Q: What surface of the target does the binder cover?

A: On WalK, a cell wall metabolism sensor histidine kinase from Bacillota, this 73-residue minibinder covers an exposed strand edge and neighbouring helices and loops. All structures and binding outcomes here are computed predictions, not laboratory measurements.

Q: The target sequence is: MVTFRLIEENDKYIIYWYFPEGKEECGHGVIIIDKQKEEISTTQLAPGDFSRVVSPDELNEMRNSVNNMRKVEGDPELTEEEWPSAKEEITIAFFADHAVSKILEGYNSGEILGNGMVAWY

The starting binder is: QNINTWSLFKKKGKRRRYYSAITNAKYPPGEDPLSYIRSIIRILEDDDDDDIVLKDVIKLLKLILKKYEEANQ

Here is the predicted structure of the unmutated complex.
Amino acid sequence: MVTFRLIEENDKYIIYWYFPEGKEECGHGVIIIDKQKEEISTTQLAPGDFSRVVSPDELNEMRNSVNNMRKVEGDPELTEEEWPSAKEEITIAFFADHAVSKILEGYNSGEILGNGMVAWY
Amino acid sequence: QNINTWSLFKKKGKRRRYYSAITNAKYPPGEDPLSYIRSIIRILEDDDDDDIVLKDVIKLLKLILKKYEEANQ
Repeated sequence: MVTFRLIEENDKYIIYWYFPEGKEECGHGVIIIDKQKEEISTTQLAPGDFSRVVSPDELNEMRNSVNNMRKVEGDPELTEEEWPSAKEEITIAFFADHAVSKILEGYNSGEILGNGMVAWY
Repeated sequence: QNINTWSLFKKKGKRRRYYSAITNAKYPPGEDPLSYIRSIIRILEDDDDDDIVLKDVIKLLKLILKKYEEANQ
């Protein structure tokens, strides 16, 4: 599981700390919403978190797997507009991305969460 | 320098969420990968979004789960 809490909000930024397994004593990571750029970023990885770089080829393999399932079921393949092919790598962060997803859901619904938790067991 | 960056409010942010979910299902960290994968599927199934890709992503995650369950029996 992962926890997070609001540290600062102003007219430009929203700043969160997040904690793998809720272990605040181990230190924090940092997640920032940039309101002007309309972006949410993990700017510092928490102690006990980890990241993985995923290549464009691996990302496109995921897209291809979806299209193979659609073909087997007799559905049209997804177009580039529906799911664009990846041209650049991405970085995922295991604990951070769960906190980001929860914070983003709140933000998109008009809520700035003061704290939260995501558990998957 | 950021670890990663997601777009707000747009389908681009959803695709990044889907990439993260699929990657973590293929390479589940921790001691209980089956519970993790089941929980990711449940979180996405509870999403009240009409995105045409969402159902396909859930199907792919269920396929990954099934392969993982068969390998652990």

How do they meet?

A: The binder's opening strand and the loop after it pair with the backbone of target Glu38, Ile40 and Thr42, while its helices reach target Met69, Trp83, Phe94 and Trp120. Each design mutates the baseline, meaning the best binder so far, and is compared with it.

Q: How does Arg17Ala+Val53Ala+Leu60Tyr alter the interaction?

A: The predicted interaction is greatly diminished. In the binder's first helix, Ala17 loses arginine's hydrogen bond to target Ser101 and salt bridge to Glu105. In its third, Ala53 leaves target Leu78, while Tyr60 adds target Val66 and a hydrogen bond to Ser65. The losses may outweigh the gains, or tyrosine may fit poorly.

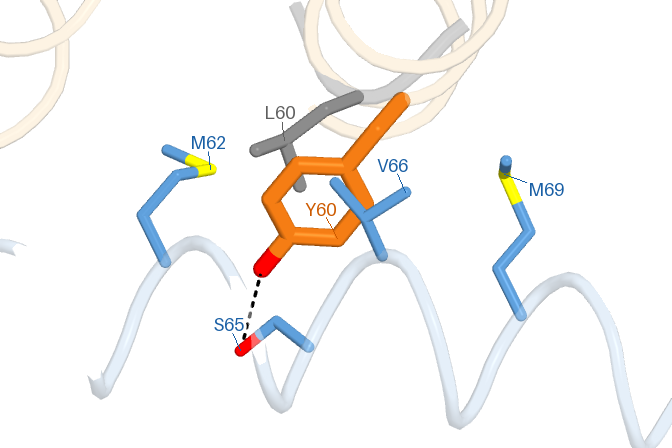
Leu60Tyr is shown beside target Ser65, Val66 and Met69, with the old side chain gray, the new one orange and target residues blue. Here and below, any dashes link polar atoms that lie close in one sampled model; the discussion ignores those that don't recur across predictions.

Q: True or false: Leu8Asn+Ser20Pro+Arg42Lys costs some binding.

A: True, much predicted binding is lost. Binder Asn8 keeps its backbone bond but abandons leucine's packing against target Ile40, Leu104 and Tyr107. Pro20 gives up a hydrogen bond to target Asp97 and may distort the first helix. Binder position 42 makes no lasting contact either way.

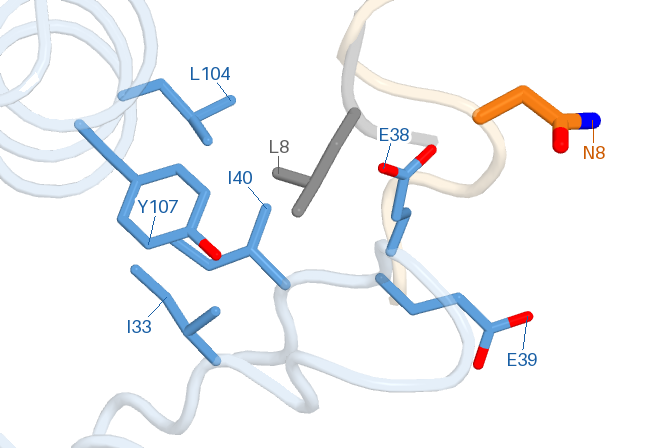
Leu8Asn is shown among target Ile40, Leu104 and Tyr107.

Q: Is Arg15Lys+Tyr27Val+Tyr36Gln a favourable change?

A: No, it is predicted to be unfavourable. Lys15 still rests on target Trp83, but Val27 loses target Arg52 and Glu58. Gln36 drops the hydrogen bond to target His98 and only grazes Phe94 and Trp120, an aromatic patch that probably prefers a ring.

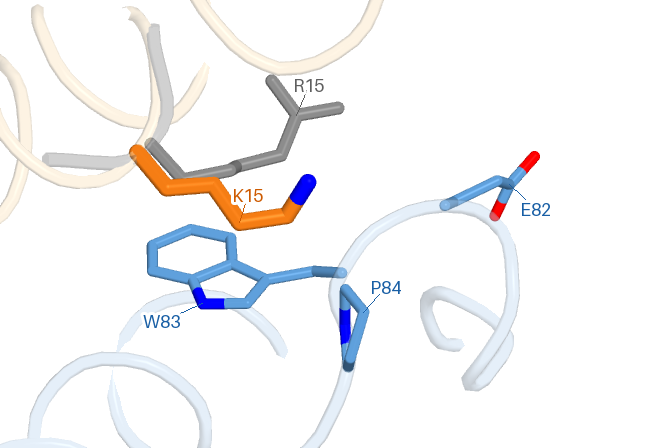
Arg15Lys is shown beside target Glu82, Trp83 and Pro84.

Q: Is Trp6Phe+Leu8Phe+Asp56Ser likely to hurt the interaction?

A: Yes, it is expected to. Phe6 retains only target Val100 from tryptophan's packing partners, although Phe8 adds target Ile33. Ser56 trades a salt bridge with target Arg70 for a hydrogen bond. The smaller ring at binder position 6 may underfill its site.

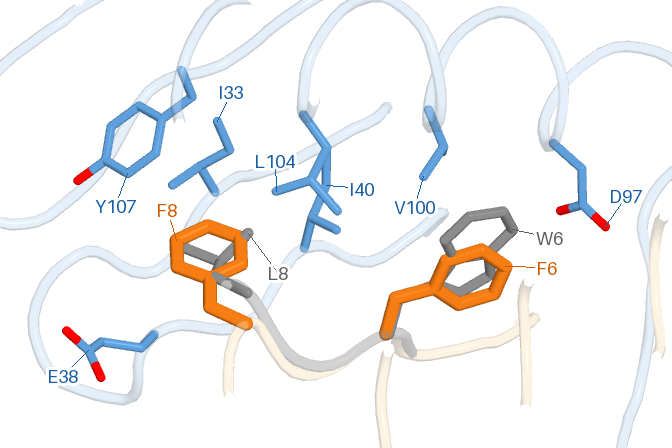
Trp6Phe and Leu8Phe are shown among target Ile33, Ile40, Val100 and Leu104.

Q: Against the baseline, does Arg17Pro+Val53Ile+Leu60Tyr improve binding?

A: No, predicted binding declines sharply. The binder's placement is too uncertain for contacts to explain why. Proline cannot supply Arg17's salt bridge to target Glu105 and could disrupt the binder's first helix.

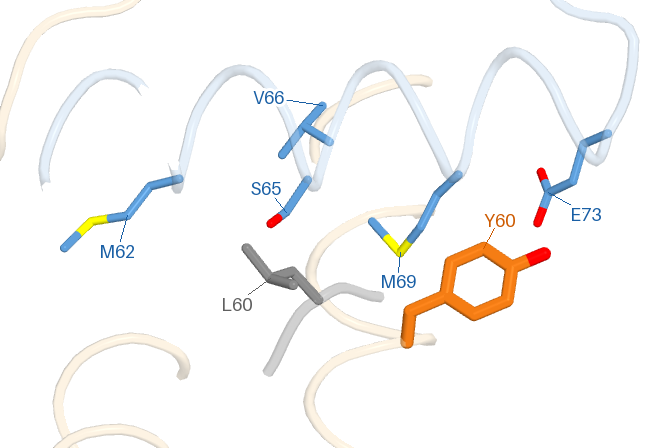
Leu60Tyr is shown near target Ser65, Val66 and Met69, with the variant laid onto the baseline's pose.

Q: Is Asn4Ser+Lys10Pro+Asp32Asn predicted to be the better binder?

A: Yes, predicted better, and it becomes the baseline. Ser4 keeps the strand pairing with target Thr42 but sheds asparagine's side-chain bonds. Pro10 brushes target Asn108, and binder Asn32 has no stable partner. These contacts do not explain the gain; proline might steady the start of the first helix.

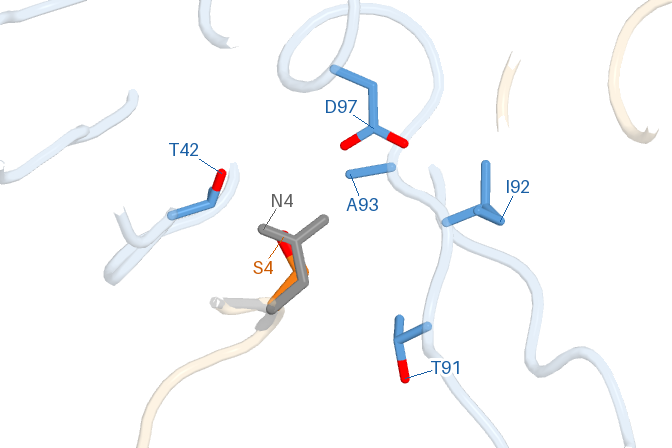
Asn4Ser is shown beside target Thr42, Thr91 and Asp97.

Q: What does Arg17Glu+Asn24Phe+Tyr27Asp do to the interaction?

A: It leaves the predicted interaction essentially unaltered. Glu17 preserves the hydrogen bond to target Ser101, Phe24 spreads from target Phe94 onto neighbours including Phe50 and Ile92, and Asp27 replaces packing against target Arg52 with a salt bridge. The added contacts bring no evident net benefit.

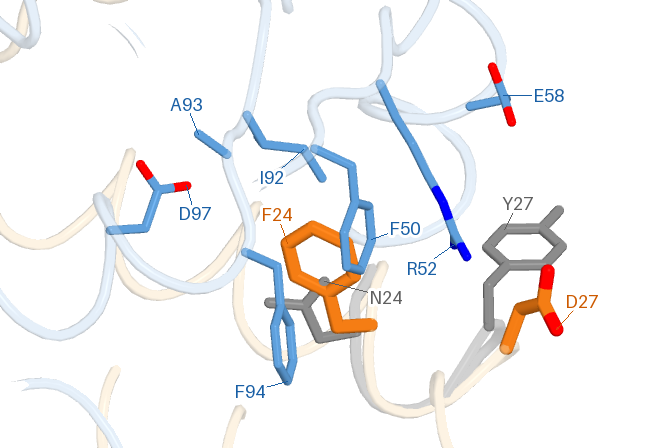
Asn24Phe and Tyr27Asp are shown with target Phe50, Arg52, Ile92 and Phe94.

Q: True or false: Tyr27Asp+Glu31Gly+Leu63Lys sacrifices binding.

A: False; predicted binding is retained. In the binder's loop, Asp27 again pairs with target Arg52, while position 31 stays unengaged. Lys63 loosens leucine's contact with target Met69, a loss the salt bridge may offset.

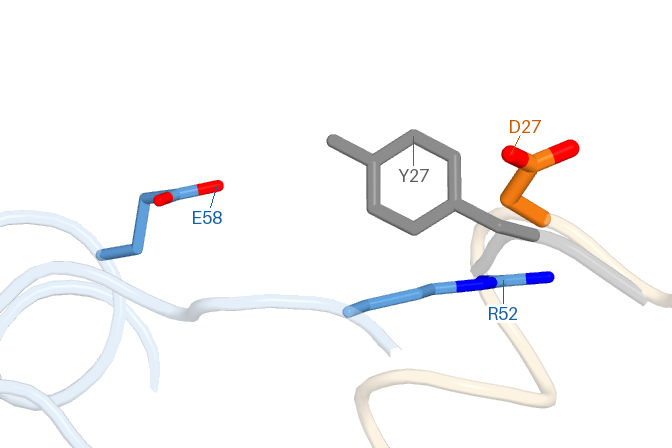
Tyr27Asp is shown beside target Arg52 and Glu58.

Q: Does Gly13Ala+Ser35Gly+Leu60Phe favour binding?

A: Yes, the prediction is favourable, and this becomes the baseline. Phe60 keeps target Ser65 and Met69 and adds Val66, plausibly covering that helix face better. Ala13, like glycine, only skims target Leu104 but may stabilise its own helix. Gly35 loses a hydrogen bond to target Tyr121. No mutation can be credited alone.

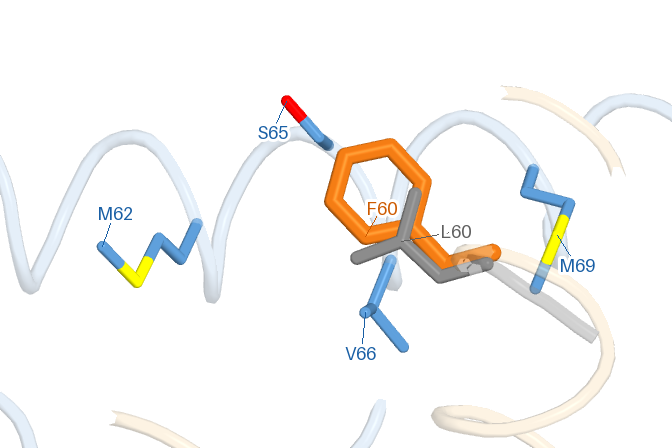
Leu60Phe is shown against target Ser65, Val66 and Met69.

Q: Would Tyr27Gln+Ile40Gln+Ile52Glu harm the interaction?

A: No, it is expected to stay about the same. Gln27 exchanges packing for a hydrogen bond from its backbone to target Arg52. Binder positions 40 and 52 hardly reach the target before or after, which may be why polar replacements are tolerated.

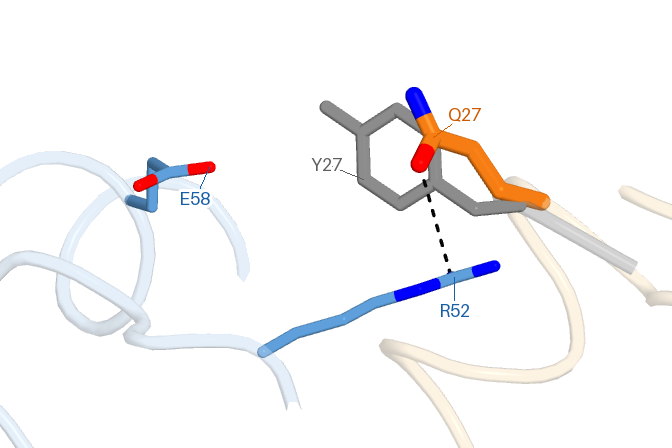
Tyr27Gln is shown beside target Arg52 and Glu58.

Q: Does Ser7Tyr+Ile43Met+Val53Gln improve on the baseline?

A: No, computed binding declines. Tyr7 gains packing against target Glu39, and Met43 against target His98 and Trp120. Gln53 bonds to the backbone of target Glu82 but loses Leu78, suggesting that a polar group suits this greasy spot less well than valine.

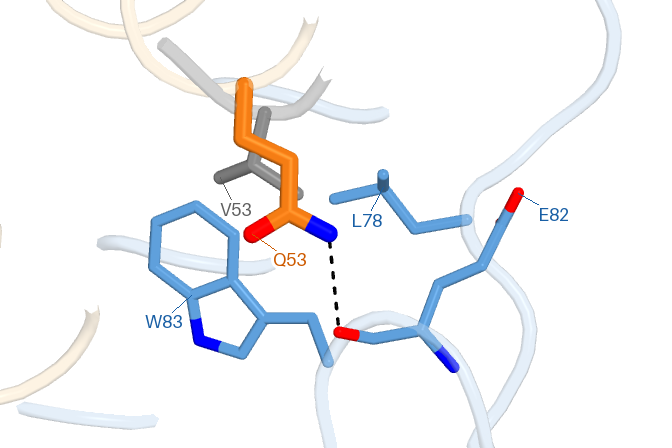
Val53Gln is shown among target Leu78, Glu82 and Trp83.

Q: Is Ser4Lys+Ala13Trp+Ile22Leu the better binder?

A: No, it is predicted far worse. Lys4 swaps a hydrogen bond to target Thr91 for a salt bridge with Asp97, Trp13 leans on target Leu104, Glu105 and Asn108, and Leu22 adds target Trp83. Binder Arg16 also loses its bond to target Thr91. Crowding is possible, but the contacts give no clear explanation.

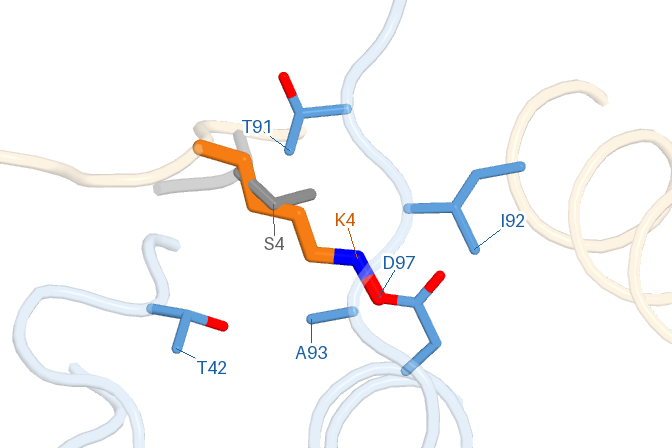
Ser4Lys is shown beside target Thr42, Thr91 and Asp97.

Q: How does Ile3Tyr+Tyr19Phe+Asn24Trp change the interaction?

A: The modelled interaction is much diminished. Tyr3 extends along the target strand and Trp24 adds target Ile92. However, Phe19 loses the hydrogen bond to target Trp83 and packing against Leu59 and Ile90, so tyrosine's hydroxyl may help seat that ring.

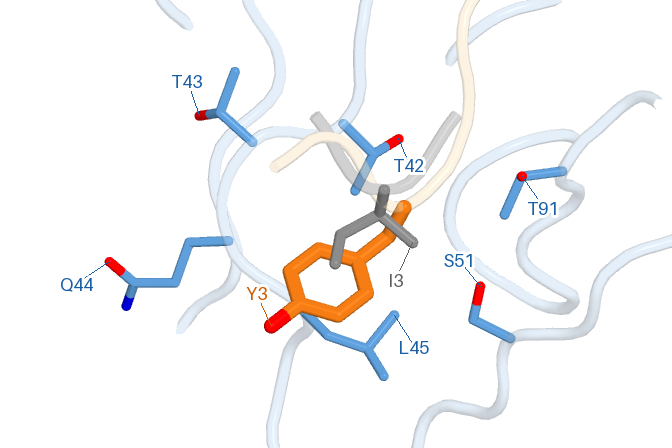
Ile3Tyr is shown along target Thr42, Gln44, Leu45 and Ser51.

Q: True or false: Ala13Gly+Arg17Glu+Asn24Phe weakens binding.

A: True, and the predicted loss is large. Glu17 bonds to target Ser101 and Phe24 adds target Ile92 and Ala93, but binder Arg16 loses its bond to target Thr91. Gly13 may loosen the helix. Yet the same three residues are tolerated alongside binder Asp27 on the previous baseline, so context seems to matter.

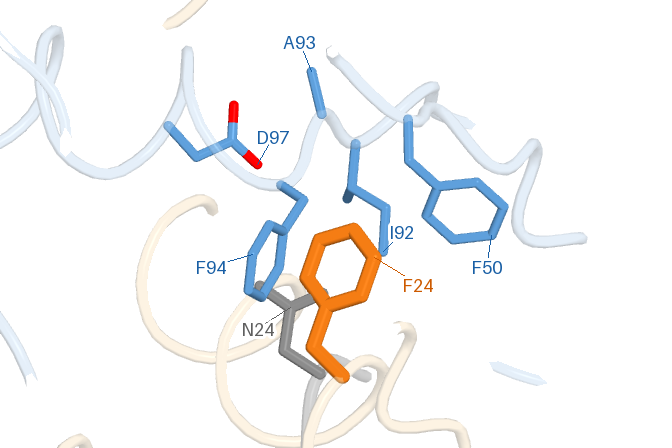
Asn24Phe is shown beside target Ile92, Ala93 and Phe94.

Q: Is Lys26Ile+Asn32Asp+Asp56Ser favourable?

A: It is predicted to be neutral. Ile26 settles against target Met62, Asp32 leaves target Tyr121, and Ser56 reduces the salt bridge with target Arg70 to a hydrogen bond. New packing from binder Ile52 may help compensate.

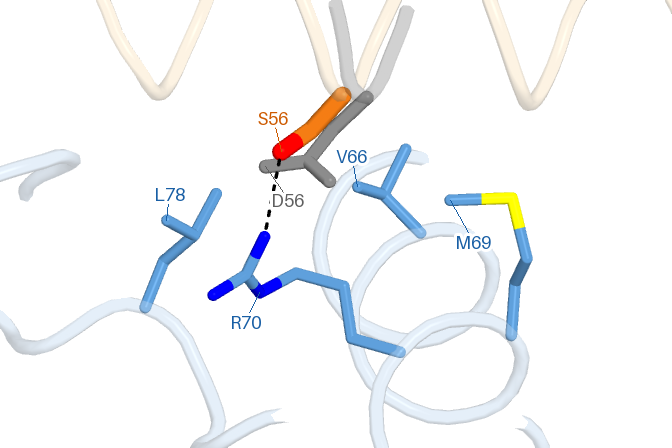
Asp56Ser is shown beside target Val66 and Arg70.

Q: Is Ile3Arg+Arg16Tyr+Ile22Phe likely to hurt?

A: Yes, it hurts predicted binding. Arg3 loses the backbone pairing with target Thr42 and packing against Leu45, and Tyr16 loses the hydrogen bond to target Thr91. Phe22 adds target Val66, apparently too little to offset a frayed strand.

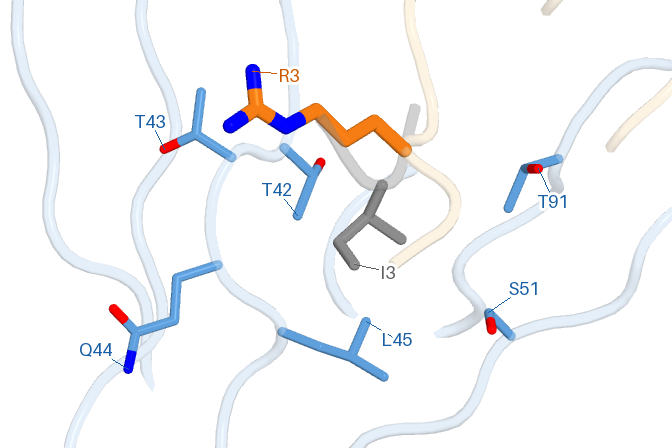
Ile3Arg is shown along target Thr42, Thr43 and Leu45.

Q: Compared with the baseline, does Arg15Ser+Asn32Phe+Lys59Arg bind better?

A: No, modelled binding declines. Arg59 keeps the salt bridge to target Glu73 and adds Asp75. But Ser15 largely withdraws from target Trp83 and Pro84, probably because it is too short, and Phe32 loses target Tyr121.

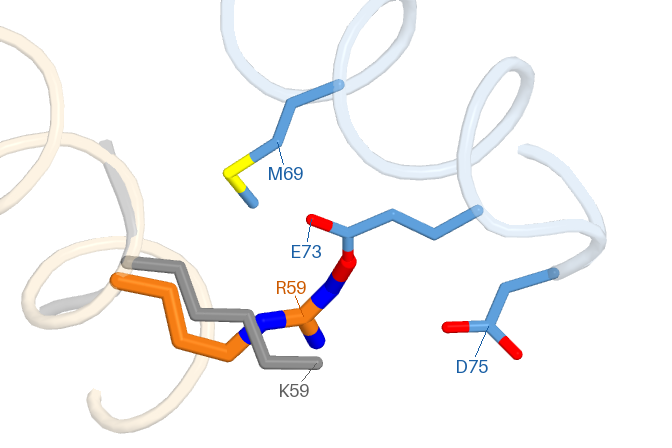
Lys59Arg is shown with target Met69, Glu73 and Asp75.

Q: Is Ile3Phe+Tyr19His+Ser20Arg predicted to be stronger?

A: No, predicted far weaker. Phe3 adds target Thr43 and Gln44, His19 keeps tyrosine's partners, and Arg20 bonds to target Asp97's backbone. Binder Arg15 loses target Trp83, and binder Arg16 its bond to target Thr91. Added bulk may shift the helix, though the contacts hardly explain so large a drop.

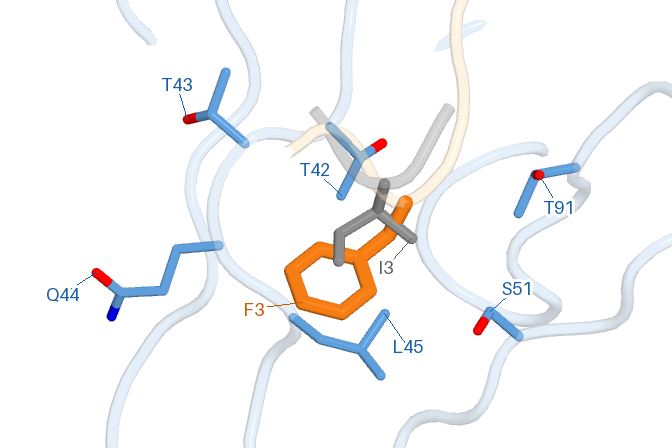
Ile3Phe is shown along target Thr42, Thr43, Gln44 and Leu45.

Q: How does Ile3Leu+Thr5Phe+Trp6Leu affect the interaction?

A: The computed interaction is greatly diminished. Leu3 loses backbone pairing with target Thr42, Phe5 loses threonine's hydrogen bond to target Ser41, and Leu6 keeps target Ile40 but no longer reaches Asp97, Val100 or Leu104. Together they probably loosen the binder's strand.

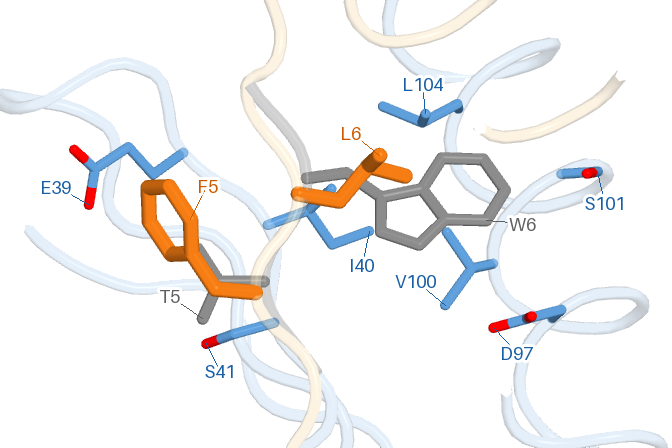
Thr5Phe and Trp6Leu are shown with target Ile40, Ser41, Val100 and Leu104.

Q: Which design is best overall?

A: The one carrying Asn4Ser+Lys10Pro+Asp32Asn and Gly13Ala+Ser35Gly+Leu60Phe, which is predicted to bind far better than the start.

Its sequence is: QNISTWSLFPKKAKRRRYYSAITNAKYPPGENPLGYIRSIIRILEDDDDDDIVLKDVIKFLKLILKKYEEANQ

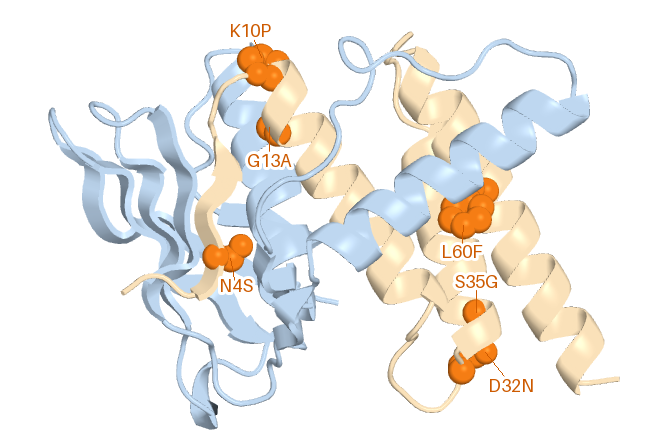
The final complex is shown with the target pale blue, the binder pale orange and side chains that differ from the start as orange spheres.

Q: What does this target want from a binder?

A: The predictions favour a strand paired with the target's edge, carrying beta-branched Ile3 and Thr5, a small Ser4, and hydrophobic Trp6 and Leu8 facing target Ile40 and Leu104. On the binder's helices, they favour Arg15, Tyr19 and Val53 around target Trp83, Arg16 bonded to target Thr91, a small Ser20 by target Asp97, aromatic Tyr36 by target Phe94 and Trp120, and Phe60 across target Val66 and Met69. Binder positions 27, 40 and 52 tolerate polar replacements.

Because mutations come in groups, each preference is an inference. Designs are predicted to fare worse when they shrink binder Trp6, replace Ile3 or Tyr19, or put proline in the middle of the first helix, and extra contacts from bulkier side chains are no assurance of better predicted binding.